The target is a lipocalin-like domain-containing protein from Flavobacteriaceae, or possibly one domain of it.

Target sequence: MKIKKLLPFIFGLIFTTISCSSDDVDLNPNYPSEFINTWLESYEESYGIYRPSDYKIFPESIYRQSYTFMINNECEYLVLSPVDAHYIEKGYWEYIEKDNVINIYNPDKELFKKLKVTSIAAELLQIE

Starting minibinder sequence: SIVDELYDEFDERELSEEQEAEIQEYLDEGDEYKAAAAELRFQARQYLEELRDNGYDVKEVLQELVIELNQDDDPGAERLMVVLRELQEEYNQ

The two are predicted to dock like this:
Amino acid sequence: MKIKKLLPFIFGLIFTTISCSSDDVDLNPNYPSEFINTWLESYEESYGIYRPSDYKIFPESIYRQSYTFMINNECEYLVLSPVDAHYIEKGYWEYIEKDNVINIYNPDKELFKKLKVTSIAAELLQIE
Amino acid sequence: SIVDELYDEFDERELSEEQEAEIQEYLDEGDEYKAAAAELRFQARQYLEELRDNGYDVKEVLQELVIELNQDDDPGAERLMVVLRELQEEYNQ
Repeated sequence: MKIKKLLPFIFGLIFTTISCSSDDVDLNPNYPSEFINTWLESYEESYGIYRPSDYKIFPESIYRQSYTFMINNECEYLVLSPVDAHYIEKGYWEYIEKDNVINIYNPDKELFKKLKVTSIAAELLQIE
Repeated sequence: SIVDELYDEFDERELSEEQEAEIQEYLDEGDEYKAAAAELRFQARQYLEELRDNGYDVKEVLQELVIELNQDDDPGAERLMVVLRELQEEYNQ
């Protein structure tokens, strides 16, 4: 009765193929710190004007767009739907300085929206 | 109410065969809410284009409608608001 060694399988496993998964989007990690905030659309002022969530007491509205940009390219955004309940979705973001654009990606890392930034300051985010 | 007035105006818009086919696809799939949203979006866009052809500033009209709708408690205001806000984004691009 001979014992077959499984050592060949172990060597086959050593292929430790450093096959990096490339299904993740490489996001630009550089952004002005002013973007890090929770921004509420102040559409009563004008279209595309966003203010920090503590800027004022905003009138109640379930239609008020919201973006929270966080460190490590993480974000949350309000999904508005004419057919379903509105909800906050967690996703990813990056800032492309040369184009003044924020790219927002959904949880599956698909491009969800591009925001053209025309102004950024401590209490103002203006989107075209 | 502004909601009733807008729906009355939008119901008068005649949609293209292509637009009607899209709405019908949603209906064939049993998605009445998506069909209603698509119809409203097509009608509202056509209404706004007619206003623009008659010299109105559509961006300003949309802003005024959004402000007025935000103060309306009518359940129909919710769908209108979302659709008009989508169009507002389109016209401001």

Every structure and binding outcome described here is computed rather than measured.

## Two aromatic rings

What do V82->F and N92->W do in the binder's helix 5? Computed binding holds about level, so the starting design remains the current lead. F82 keeps valine's contacts with target Y63, S81 and P82 and also reaches I62, while W92 rests against target Y47 as asparagine does. The extra bulk brings no clear benefit.

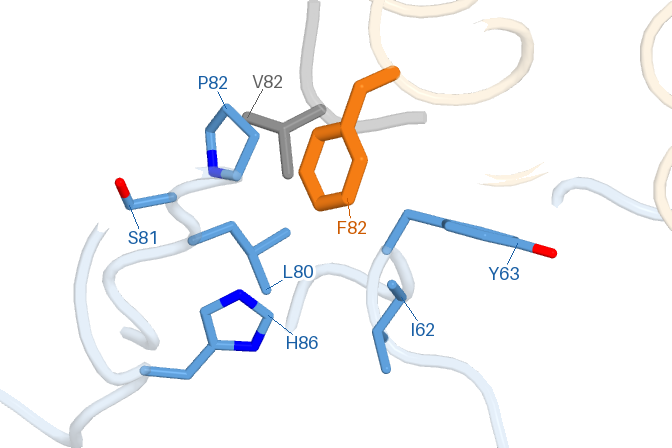
V82->F near target I62, Y63, S81 and P82, with the old side chain gray, the new one orange and target residues blue. Here and below, any dashes link polar atoms that lie close in one sampled model; a bond that most other predictions lack is treated as absent in the text.

## Shorter side chains in helix 5

How does the binder respond to E78->D with R85->A? The calculation strongly disfavors this mutant and cannot place it reliably. In the current lead, E78 only grazes target I62, whereas R85 forms a salt bridge with target E41 and lies against Y43. Losing that bridge is the likelier cause.

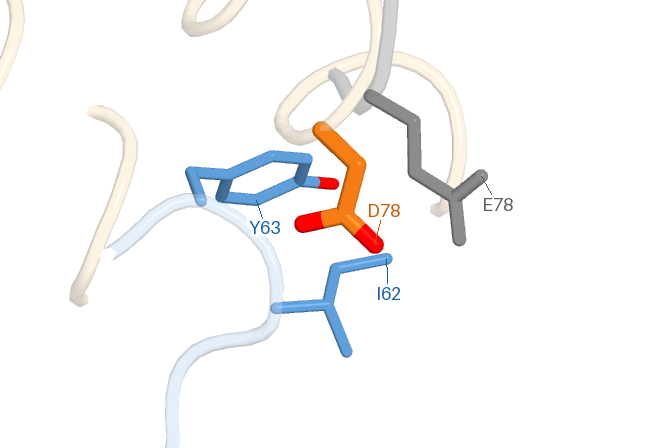
E78->D near target I62 and Y63, overlaid on the earlier pose.

## A hydroxyl and a charge

What about Y33->F in helix 3, together with R85->E? Computed binding goes down sharply, and no dependable pose emerges. Phenylalanine retains the ring with which Y33 meets target V83, but glutamate would put a negative charge beside target E41. Suspicion again falls on position 85.

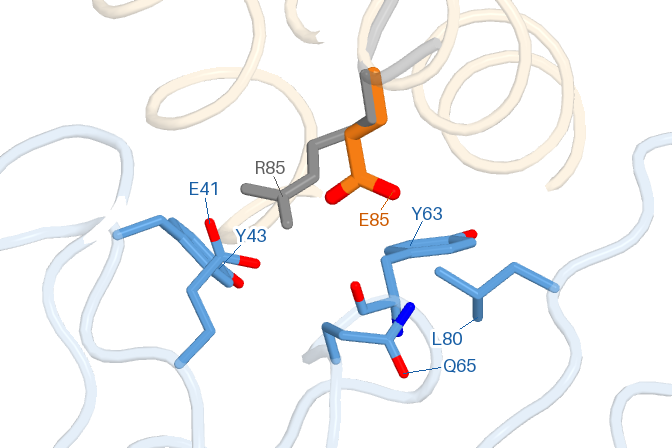
R85->E near target E41, Y43 and Y63, overlaid on the earlier pose.

## Positions 34 and 89

What follows from K34->R in helix 3 and E89->A in helix 5? The pair is predicted to diminish binding, with the binder's placement left uncertain. K34 only brushes target V83, and arginine preserves its charge. Alanine removes the salt bridge from E89 to target K113, probably the greater loss.

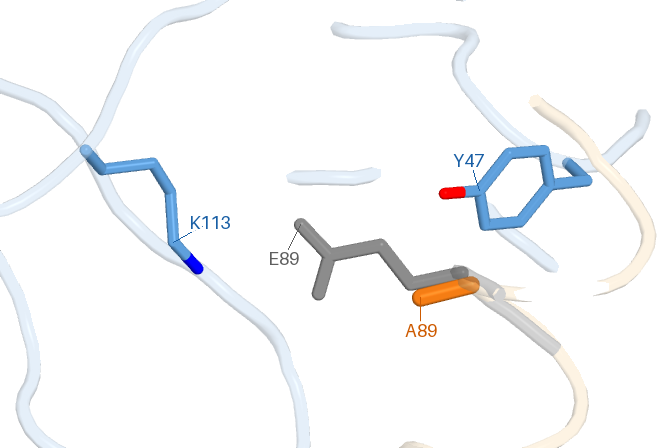
E89->A near target Y47 and K113, overlaid on the earlier pose.

## Histidine in helix 4

How does I67->H fare alone? It is predicted to be damaging, and the complex has no reliable arrangement. I67 sits against target Y43 and E44, where a flat, more polar histidine may fit less well than a branched hydrocarbon.

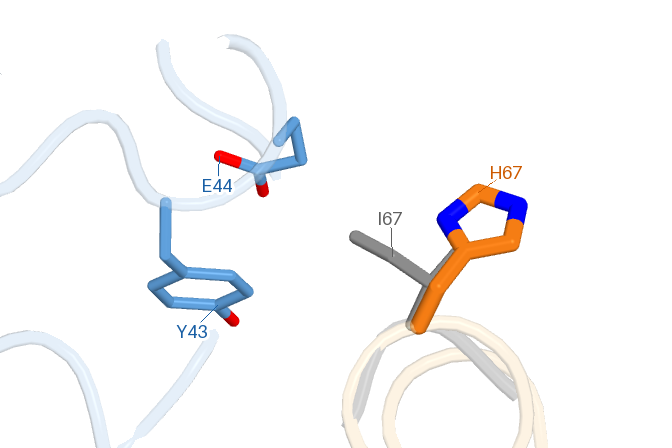
I67->H near target Y43 and E44, overlaid on the earlier pose.

## Serine in helix 3

Does K34->S make a difference? It is predicted to be tolerated, without a gain, and is not kept. Serine skims target V83 just as lysine does. Binder E78 picks up a hydrogen bond to target H86, and binder R79 settles against target P82, to little overall effect.

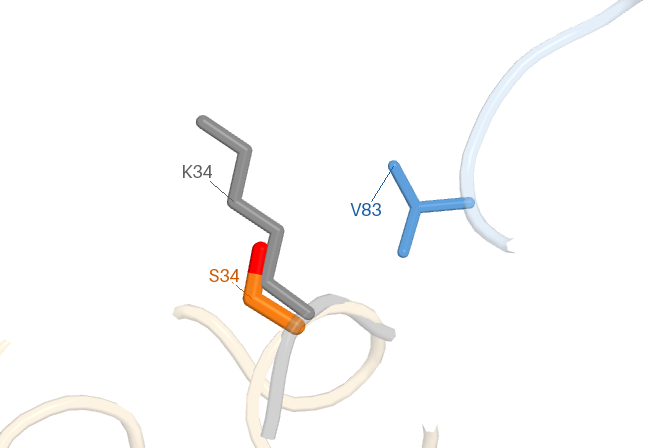
K34->S beside target V83.

## Tyrosine at 82

What happens with V82->Y? Computed binding is essentially unchanged. Tyrosine keeps the contacts with target Y63 and P82 but gives up S81, again suggesting that this site has room for a ring without rewarding one.

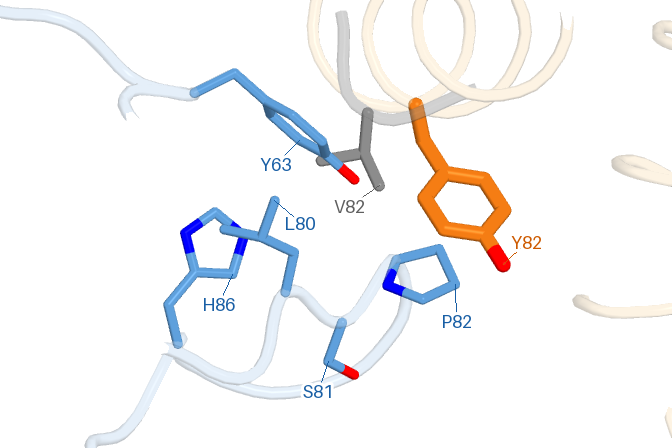
V82->Y among target Y63, L80, S81, P82 and H86.

## Alanine at 82

And going smaller, with V82->A? The calculation is indifferent here too, and the starting design stays the current lead. Alanine still reaches target Y63 and P82, though not S81, and binder I67 loses touch with target Y43. Position 82 appears to accept a wide range of sizes.

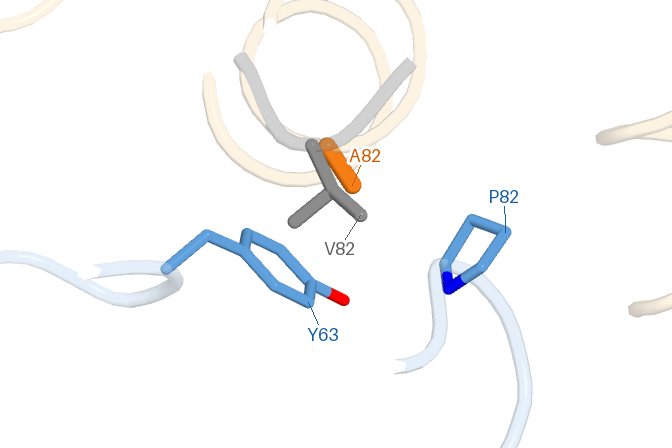
V82->A near target Y63 and P82, with the old binder overlaid on the new pose.

## One acid in, one acid out

What comes of pairing Y33->E with E78->Q? Together they are predicted to boost binding greatly, and this mutant becomes the current lead. E33 still lies against target V83. Where E78 only grazes target I62, Q78 hydrogen-bonds to the backbone of target S81 and D84, rests on H86, and uses its own backbone to bond with Y63. Binder R85 also gains a hydrogen bond to the target's Y63 backbone.

Glutamine can donate hydrogen bonds as a charged glutamate cannot, and being neutral may help near target D84. Still, the credit belongs to the pair, since neither change is tested alone.

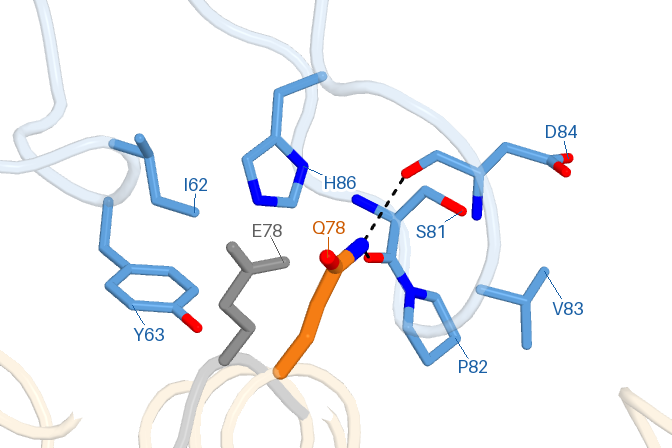
E78->Q among target I62, Y63, S81, D84 and H86.

## Leucine and glycine

How does the new current lead take V82->L with R85->G? They are predicted to be severely damaging, leaving no trustworthy pose. V82 now contacts target L80, S81 and P82, and its earlier tolerance makes leucine the weaker suspect. Glycine removes the salt bridge to target E41 and the side chain bonding to Y63's backbone, and may also loosen helix 5.

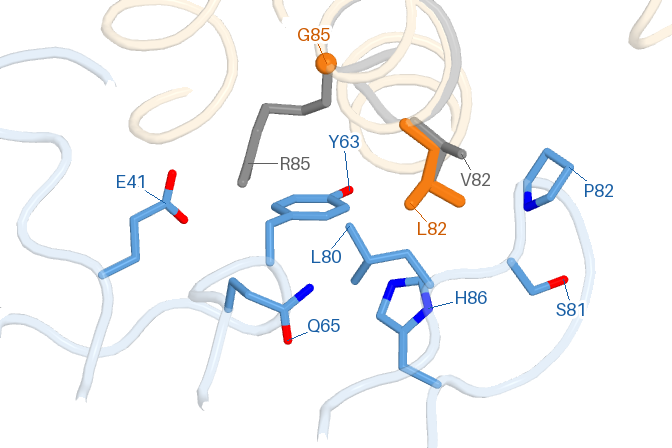
V82->L and R85->G near target E41, Y63, L80 and P82, overlaid on the earlier pose.

## Positions 33 and 86

What if E33->Y restores the original tyrosine, alongside E86->Q in helix 5? Computed binding falls steeply. Either residue at 33 touches target V83, and position 86 goes from no lasting contact to a faint one with target P82, so the contacts do not explain the drop. Both changes remove negative charge, which might matter. Q78 is still present, so it cannot secure the earlier gain in every setting.

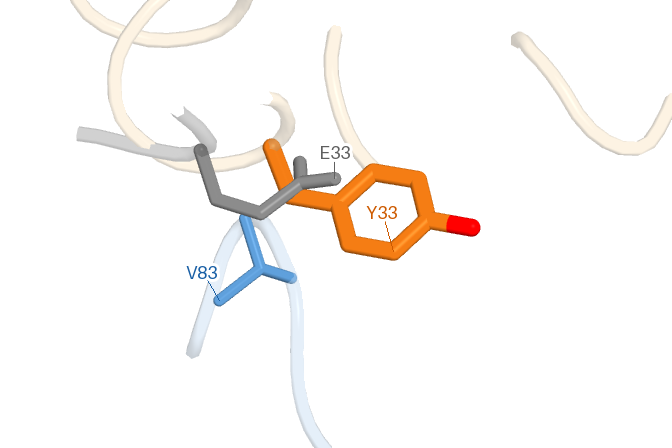
E33->Y beside target V83.

## Isoleucine and glutamine

Where do Q63->I in helix 4 and E89->Q take the design? This mutant is heavily disfavored by the calculation. Isoleucine cannot reproduce the hydrogen bond from binder Q63 to the backbone of target Y43, and only skirts that loop. Q89 leans on target Y47 instead of pairing with K113. Either lost polar link could contribute, and binder R85 also loses its bond to the target's Y63 backbone.

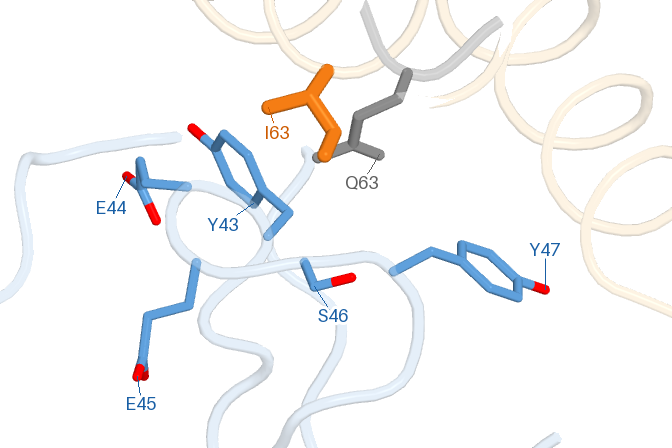
Q63->I along target Y43, E44, E45, S46 and Y47.

## Asparagine and histidine

What is the effect of Q63->N with N92->H? Computed binding goes down. H92 maintains the contact with target Y47, while N63 loses the hydrogen bond to the target's Y43 backbone and merely brushes Y47. Asparagine has the same amide as glutamine but is one carbon shorter, so reach may be the problem.

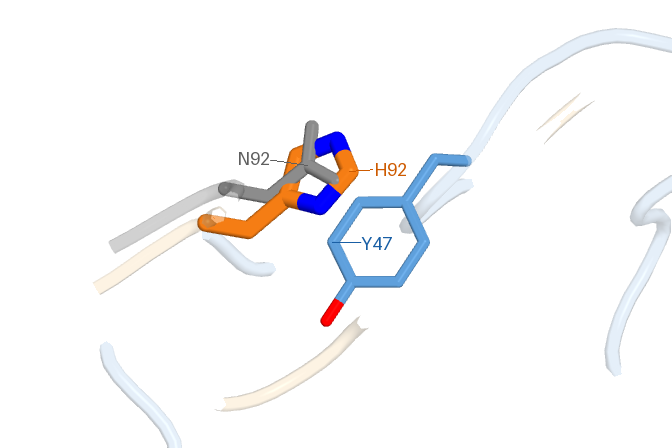
N92->H beside target Y47.

## Valine and tryptophan

How do Q78->V and V82->W work together? They are predicted to be tolerated but no better, so neither is carried forward. V78 trades glutamine's hydrogen bonds for simple contact with target D84, while W82 keeps target L80, S81 and P82. The binder shifts, and its N70 bonds to the backbone of target I62 in place of Y43 and S61. That rearrangement may compensate for losing Q78.

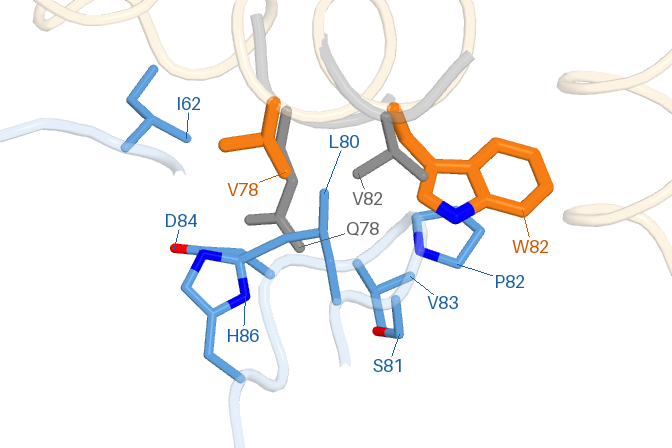
Q78->V and V82->W near target L80, S81, P82 and D84.

## Lysine at 85

What does R85->K do by itself? It is predicted to be advantageous and joins the current lead. Lysine preserves the salt bridge with target E41 and, in place of arginine's hydrogen bond to the Y63 backbone, nestles against target Y63 and L80. Binder V82 also regains contact with Y63. The slimmer side chain may fit these hydrophobic neighbors better while delivering the same charge.

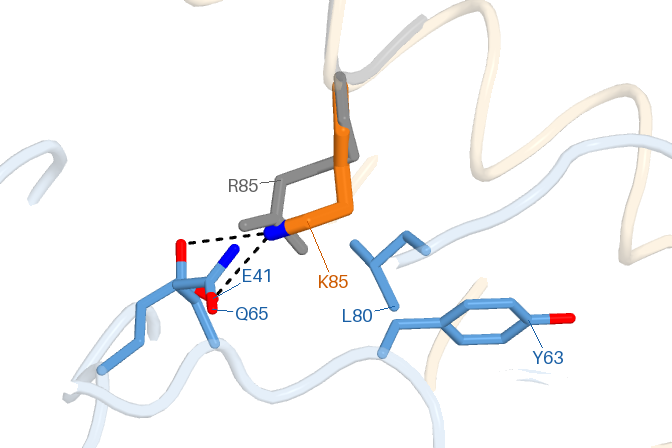
R85->K among target E41, Y63, Q65 and L80.

## Leucine at 88

How does Q88->L in helix 5 turn out? It is predicted to diminish binding substantially. Leucine contacts target Y47 as glutamine does, but the binder moves: its Q63 loses the bond to the target's Y43 backbone, and its V82 and K85 no longer rest against target Y63. The cost seems to lie in that wider displacement.

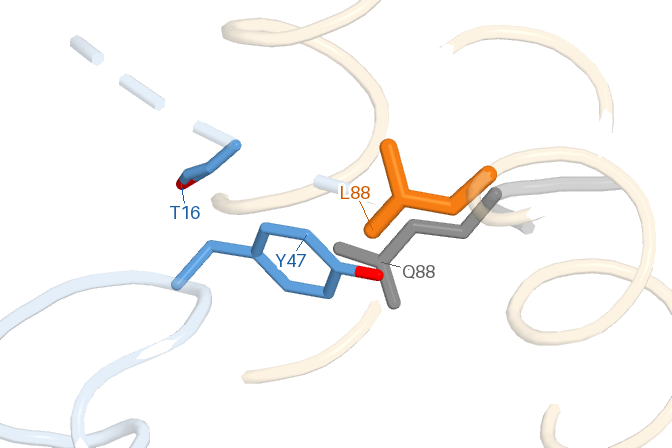
Q88->L near target T16 and Y47, with the old binder overlaid on the new pose.

## Rings at 77 and 92

What about A77->Y, in the loop before helix 5, combined with N92->H? Computed binding goes up, and both changes enter the current lead. Their own contacts hardly differ: position 77 still grazes target Y63, and 92 still meets target Y47. Nearby, binder D73 now touches target S61 and hydrogen-bonds to the I62 backbone, despite approaching the like-charged E60. Tyrosine may help arrange the loop, though its effect cannot be separated from histidine's.

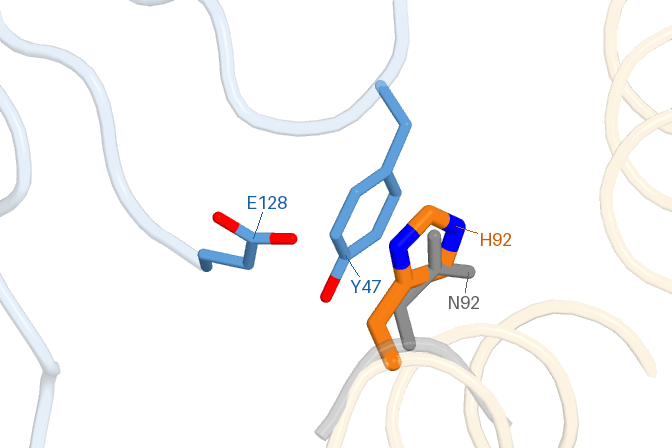
N92->H near target Y47 and E128.

## Positions 74 and 79

What results from D74->G in that loop and R79->I in helix 5? The calculation disfavors them by a wide margin, and neither is kept. Position 79 remains in marginal contact with target P82, but G74 loses the backbone hydrogen bond that D74 makes to target Y63, and binder D73 slips away from target S61. Glycine's flexibility may unsettle the loop.

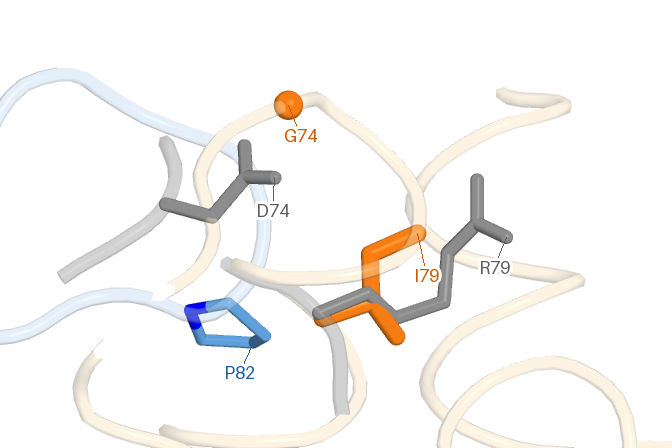
D74->G and R79->I with target P82, the old binder overlaid on the new pose.

## What the target wants

The best design overall carries Y33->E, A77->Y, E78->Q, R85->K and N92->H, and its predicted binding is far better than that of the starting design.

Final sequence: SIVDELYDEFDERELSEEQEAEIQEYLDEGDEEKAAAAELRFQARQYLEELRDNGYDVKEVLQELVIELNQDDDPGYQRLMVVLKELQEEYHQ

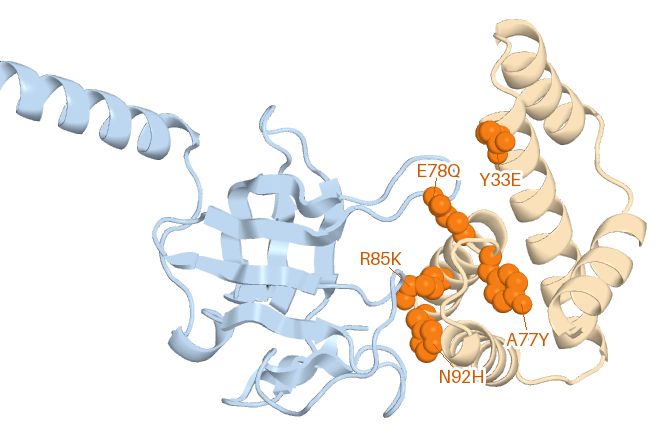
The final complex, with the target pale blue, the binder pale orange and the changed side chains as orange spheres.

The predictions most clearly favor a positive charge at binder position 85, facing target E41, with lysine preferred to arginine. They also favor an acid at 89 for target K113 and glutamine at 63 for the target's Y43 backbone, although that evidence comes from paired changes. Single changes support glutamine over leucine at 88, beside target Y47, and isoleucine over histidine at 67.

Two binder pairs are favored as units: E33 with Q78, whose amide bonds to the target backbone at S81 and D84, and Y77 with H92, which accompanies closer contact between the binder's loop and target S61 and I62. Binder position 82, against target Y63 and P82, accepts small or aromatic side chains.

The mutants the predictions disfavor include those that remove either salt bridge, shorten or replace the amide at 63, or combine glycine at 74 with isoleucine at 79. Added hydrophobic bulk alone brings no computed gain at 82 or 88; well-placed charges and hydrogen bonds appear to matter more.